Scientist: A phenylalanine sits among the strands at this site on the target, a DUF2188 domain-containing protein from Microbacterium, and a 93-residue minibinder lays two helices across them.

The target sequence is MNITWKQADHDVYVATRDGEYAGFVAVDGASHVLHDRHSRRLGSYPSLSAARSALESFGAPASASAHRPRRSARSRRRPSTARSR

The starting binder is SSEGKEILEILYDILEKYKKEGKKITAEELAMAAIKKLKKRGFSISALAIGASAAANAAYDPDNSSSYISVDKEKLEESMKSLPWEEYGLSWD

Folding the sequences together gives this model.
């Protein structure tokens, strides 16, 4: 699904995915600092485009953990939640 | 710390303002309003992130995804407690 971006201020852009708040980017000089919908700082990027691409990556693959026990594939994937890491 | 409580009051004030004006607000719009208000108050980028997430979570209704925001202060506070305050060097209490 597509992520829509809207400018909240000169240096803040808000992301929406499927009608839900998905995160925002704060611009600090040349740095574009990306935060997800859970207030986790995902990284700092050299452009808004790079930050947008990163959000799509973080929001897509492992987002199944956005909720707990989905009977994660008890397959050989070894869903280690890093208990020991 | 007091930062969490201050953010809570700011978010609730935004919600009450919209209710007084009879306006509907989506979770996205509330998050944007929270970011603007917190930024004007001089809060850190981390506090902006927390405020936006709290606003969006408080406004989200799984049964009515584009609905009015009808959250009360207690629901807003509850959603804020689940956020990663410590990762940003902040604390709720």
């Amino acid at each position: 699904m597509n992520i829509t971006w809207k400018q909240a201020d000169h240096d803040v852009y808000v992301a929406t995915r499927d009608g839900e708040y998905a995160g925002f980017v704060a611009v600090d000089g040349a740095s574009h600092v990306l935060h997800d919908r859970h207030s986790r700082r995902l990284g700092s990027y050299p452009s808004l485009s790079a930050a947008r691409s990163a959000l799509e990556s973080f929001g897509a693959p492992a987002s199944a953990s956005a909720h707990r026990p989905r009977r994660s594939a008890r397959s050989r994937r070894r869903p280690s939640t890093a208990r020991s890491r | 710390s007091s930062e969490g409580k201050e953010i809570l009051e700011i978010l609730y004030d935004i919600l009450e303002k919209y209710k007084k004006e009879g306006k509907k607000i989506t979770a996205e719009e509330l998050a944007m309003a929270a970011i603007k208000k917190l930024k004007k108050r001089g809060f850190s980028i981390s506090a902006l992130a927390i405020g936006a997430s709290a606003a969006a979570n408080a406004a989200y209704d799984p049964d009515n995804s584009s609905s009015y925001i009808s959250v009360d202060k207690e629901k807003l506070e509850e959603s804020m407690k689940s956020l990663p305050w410590e990762e940003y060097g902040l604390s709720w209490d």

Colleague: That is the target's F24, with Y21 nearby and a loop running from R37 to R41. Every structure and outcome here is a computed prediction, unchecked by experiment.

Scientist: Does Y60R in the binder favour or disfavour binding?

Colleague: It is predicted to favour binding, and this mutant becomes the working design. On helix 3, tyrosine rests against the target's E20, whereas arginine forms a salt bridge with it. That attraction presumably outweighs the like charge of the target's nearby R37.

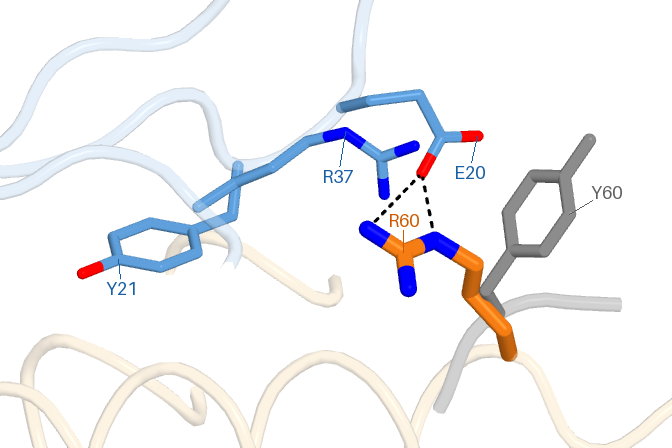
Y60R beside target E20, Y21 and R37, with the old side chain gray, the new one orange and the target's residues blue. The close-ups each come from a single predicted structure, whose polar contacts are dashed; only those that persist from model to model count as bonds in the text.

Scientist: Does binding get better or worse with K39R and A52I together?

Colleague: Far worse, in the prediction. On binder helix 2, arginine keeps lysine's salt bridges to the target's D9 and D11 but leaves V12. On helix 3, isoleucine reaches beyond the target's Y21 to F24, while binder I35 and L48 lose that ring. Crowding is plausible, though this mutant cannot separate the mutations.

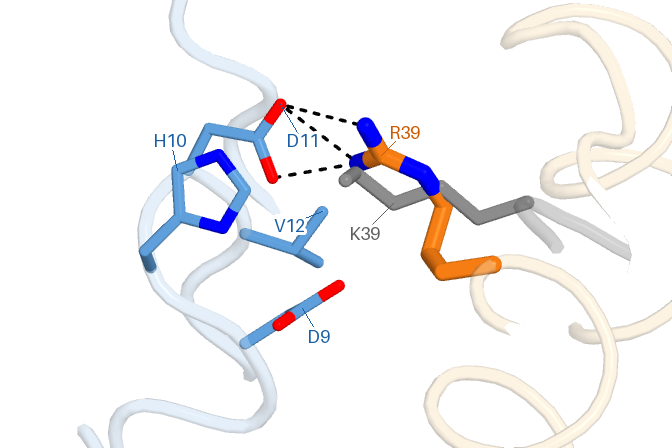
K39R with target D9, H10, D11 and V12.

Scientist: How does Y88L affect recognition of the target?

Colleague: Predicted recognition improves, so the working design takes it on. In this binder loop, tyrosine hydrogen-bonds to the backbone of the target's S39 and R41, while leucine only leans on S39. Losing those bonds does not explain a gain, though a smaller side chain may fit more easily.

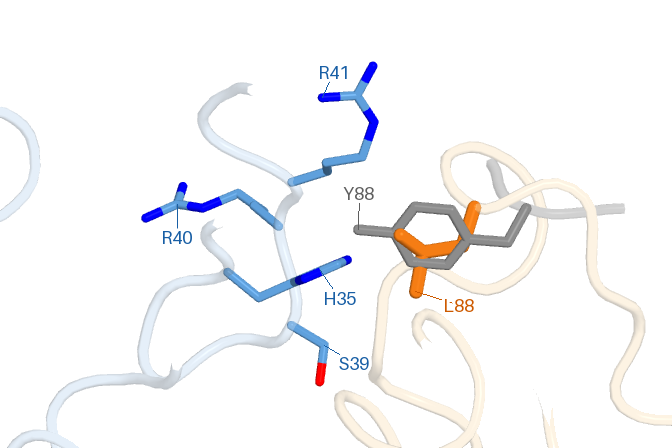
Y88L with target H35, S39, R40 and R41.

Scientist: Is I50E favourable for binding?

Colleague: The prediction says it is unfavourable. Isoleucine on helix 3 has a backbone-mediated hydrogen bond with the target's S39. Glutamate hydrogen-bonds to that serine and packs against it, but gains no salt bridge, so its charge may be poorly compensated.

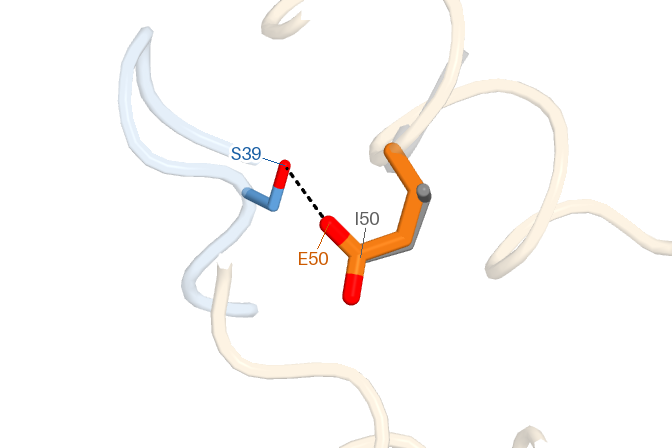
I50E beside target S39.

Scientist: Is binding better or worse with K39R alone?

Colleague: Most likely neither, as modelled, so lysine stays. Arginine preserves the salt bridges to the target's D9 and D11, although it stops packing on D9 and V12. That casts suspicion on A52I for the earlier drop, with the caveat that the working design has since gained Y88L.

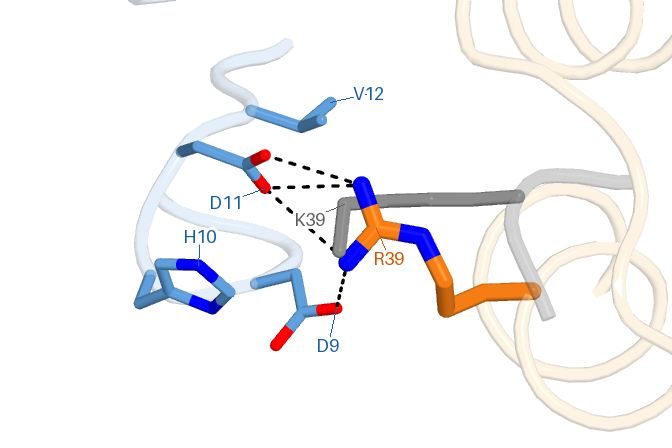
K39R among target D9, H10, D11 and V12.

Scientist: What does A31D do to recognition?

Colleague: Predicted recognition suffers badly. The alanine on helix 2 sits against the target's Y21, and with aspartate the binder has no reliable placement. I infer that this snug spot cannot accommodate a larger, charged group that prefers water.

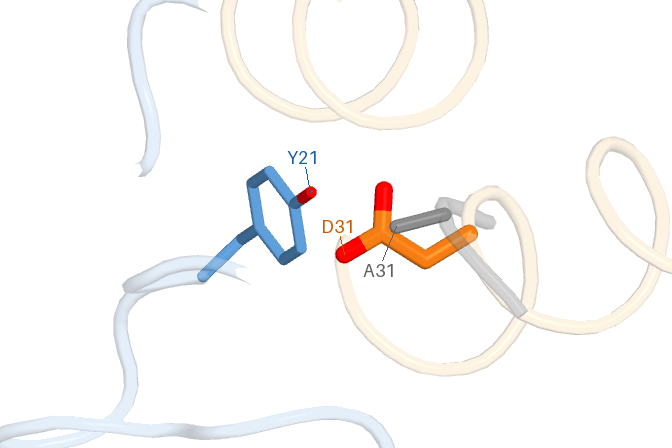
A31D beside target Y21, with the mutant laid onto the earlier design's pose.

Scientist: Would L48N help or hinder binding?

Colleague: It is expected to hinder binding severely. Leucine on helix 3 covers part of the target's F24, and the asparagine mutant cannot be positioned with confidence. A polar amide is probably a poor substitute for hydrocarbon against that ring.

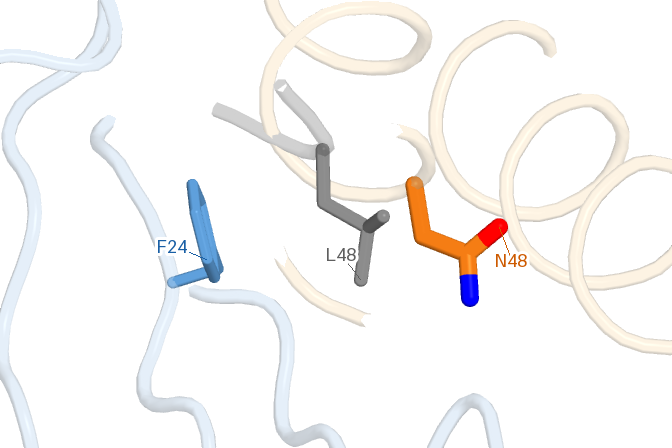
L48N beside target F24.

Scientist: Does binding strengthen or weaken with E87K?

Colleague: Neither, going by the prediction, and it is not kept. This glutamate in a binder loop only grazes the target's R40, and lysine finds no lasting partner. There seems to be little interaction here for a charge reversal to disrupt.

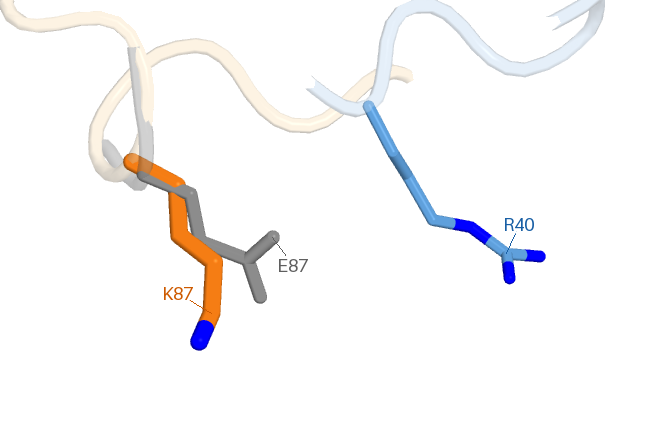
E87K near target R40.

Scientist: How well does the E28D mutant recognise the target?

Colleague: Computed recognition looks essentially the same, so glutamate stays on helix 2. Aspartate retains the salt bridge to the target's K6 and the hydrogen bond to T16. Its packing shifts from K6 to T16 and G19, with a backbone hydrogen bond to G19. Either acid appears to serve.

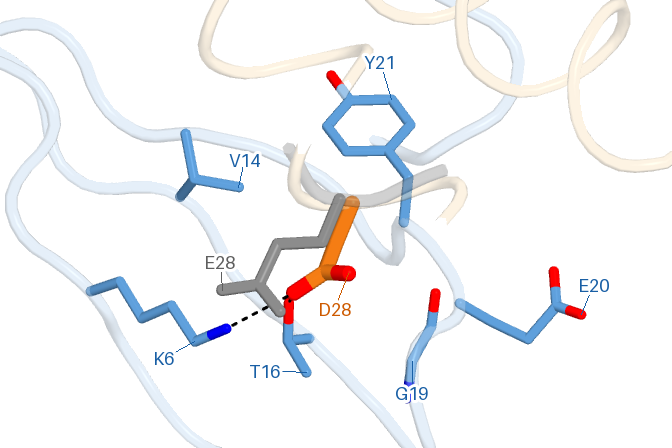
E28D with target K6, V14, T16, G19, E20 and Y21.

Scientist: Do K39T and P84E together favour binding?

Colleague: They strongly disfavour it, according to the prediction. Threonine still touches the target's D9 but forfeits the salt bridges to D9 and D11. In the binder's loop, glutamate replaces proline's packing on the target's S39 and R40 with a salt bridge to R40. Binder I50 also loses its bond to S39. Either lost charge pairing or a looser loop could be responsible.

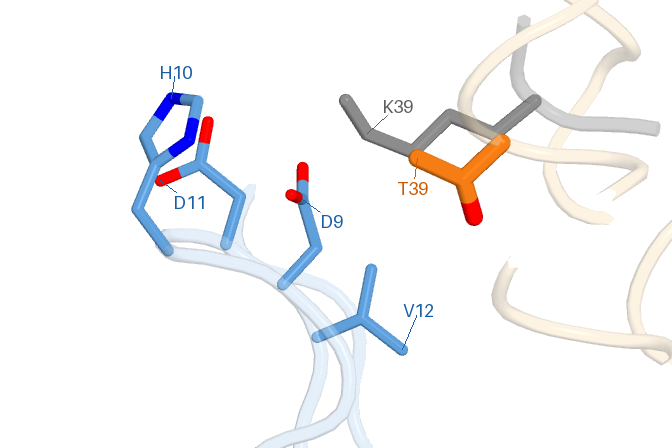
K39T with target D9, H10, D11 and V12.

Scientist: Is binding better or worse with A27S plus S65P?

Colleague: Better, as predicted, and both enter the working design. Alanine on helix 2 has no steady partner, but serine hydrogen-bonds to the target's E20 and the backbone of Y21. Binder position 65 makes no consistent target contact before or after, though proline might stiffen its loop. Binder E87 also gains a salt bridge to the target's R40. The serine offers the more visible explanation, but neither mutation is tested alone.

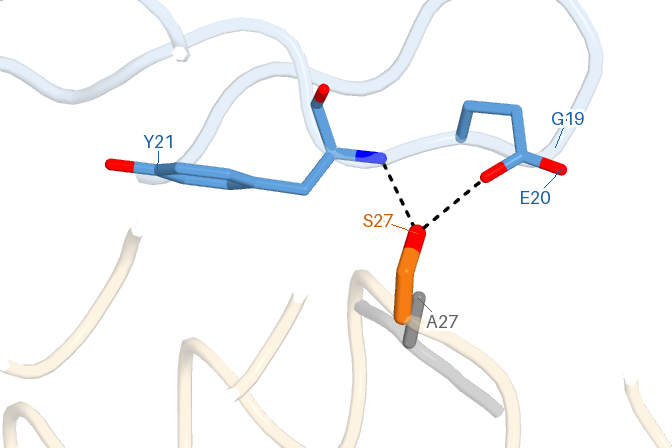
A27S with target G19, E20 and Y21.

Scientist: What is the effect of L88F on recognition?

Colleague: Recognition is predicted to suffer. Leucine now only brushes the target's H35, S39 and R41, whereas phenylalanine packs against the latter two. Meanwhile, binder S27 loses its bond to the target's E20, and binder E87 its salt bridge to R40. Leucine has outdone both aromatics here, suggesting that a ring sits awkwardly.

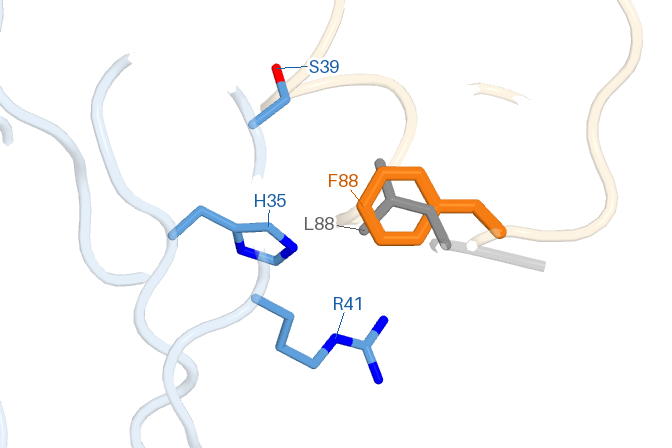
L88F with target H35, S39 and R41.

Scientist: Do K39Q and I45L together help or hinder binding?

Colleague: They hinder it, in the prediction. Glutamine offers a hydrogen bond to the target's D11 in place of lysine's salt bridges. On helix 3, leucine keeps isoleucine's contacts with the target's A26 and V33 but lets go of F24 and D28. Both mutations give something up, so the cost cannot be assigned to one.

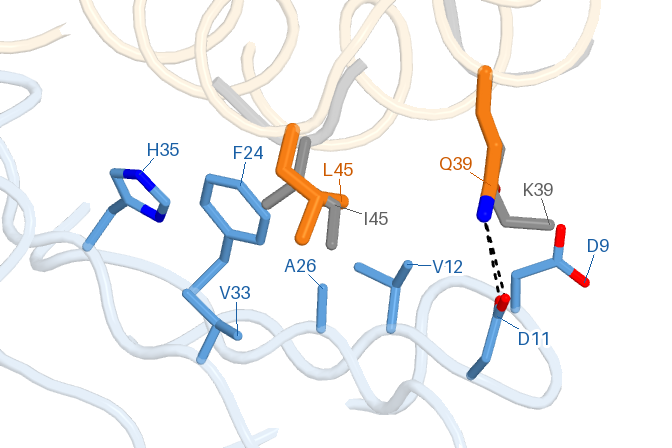
I45L and K39Q with target D9, D11, V12, F24, A26, V33 and H35.

Scientist: Does binding get better or worse with A49L?

Colleague: Worse, the prediction indicates. Leucine on helix 3 meets the same target residues as alanine: F24, H35 and S39. Elsewhere, binder K39 loses the target's D11 and V12, and binder I45 loses A26. The extra bulk may nudge the helices out of position.

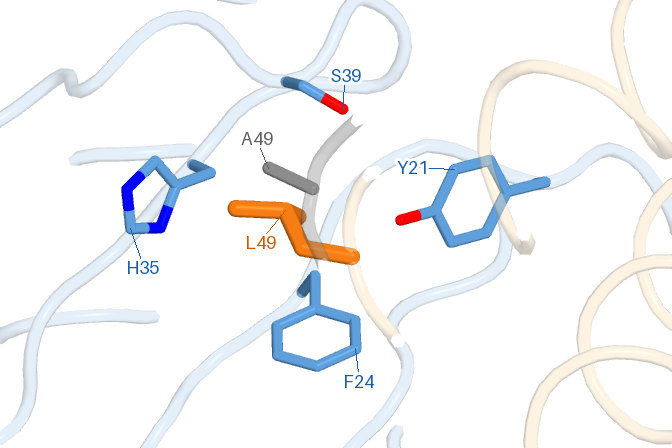
A49L with target Y21, F24, H35 and S39.

Scientist: Does D63N alter recognition?

Colleague: Modelled recognition is about the same, and the working design stands. Neither residue at this binder loop position holds a contact with the target, which probably explains why removing the charge matters little.

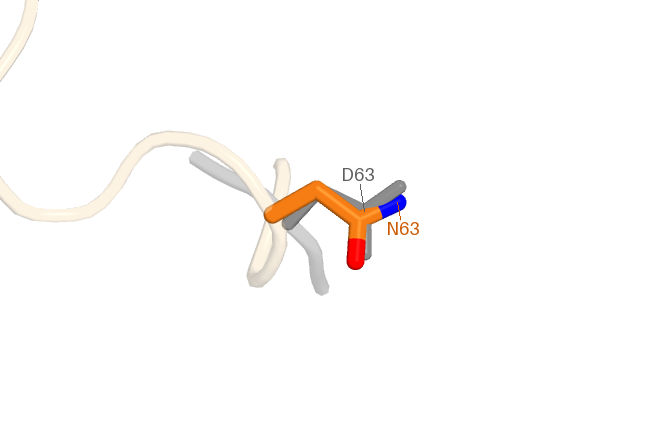
D63N, with no target residue close enough to be drawn.

Scientist: Is K39R with L88E favourable for binding?

Colleague: The pair is predicted to be unfavourable. Arginine again pairs with the target's D9 and D11. Glutamate turns leucine's glancing contacts into a hydrogen bond with the target's H35 and a salt bridge with R41, but binder S27 loses its bond to E20 and binder A49 its packing on S39. Since K39R alone is neutral in an earlier working design, L88E is the likelier cause.

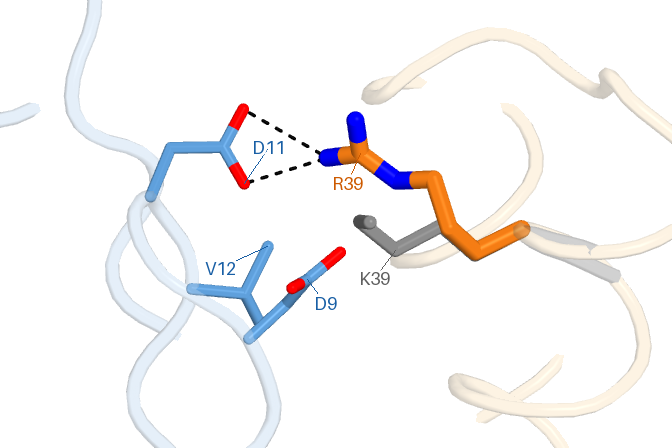
K39R with target D9, D11 and V12, with the old binder laid onto the new pose.

Scientist: Which design comes out best overall?

Colleague: The one carrying A27S, Y60R, S65P and Y88L. It is predicted to bind far better than the starting binder, with a confidently modelled interface.

Its sequence is SSEGKEILEILYDILEKYKKEGKKITSEELAMAAIKKLKKRGFSISALAIGASAAANAARDPDNPSSYISVDKEKLEESMKSLPWEELGLSWD

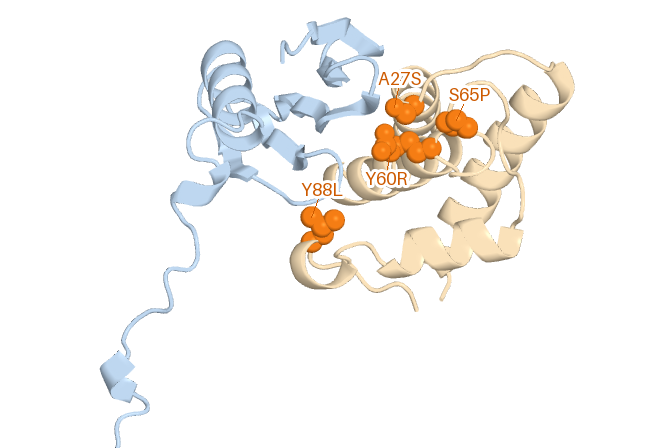
The whole final complex, with the target pale blue, the binder pale orange and side chains that differ from the start as orange spheres.

Scientist: So what does this target want from a binder?

Colleague: The predictions favour a close, nonpolar fit over the target's Y21 and F24. Binder A31, A49 and probably A52 suit small side chains, while I35, I45 and L48 supply the larger hydrophobic ones around F24.

Around that patch, they favour a positive side chain at binder 39 for the target's D9 and D11, either acid at binder 28 for K6 and T16, and arginine at binder 60 for E20. Serine at binder 27 may add useful hydrogen bonds, while binder A49, I50 and S53 hold the target's S39 with theirs.

They argue against aspartate at binder 31, asparagine at 48, extra bulk at 49 and glutamate at 50. At binder 88, leucine is preferred to an aromatic ring and probably to an acid, even though those make more contact with the target.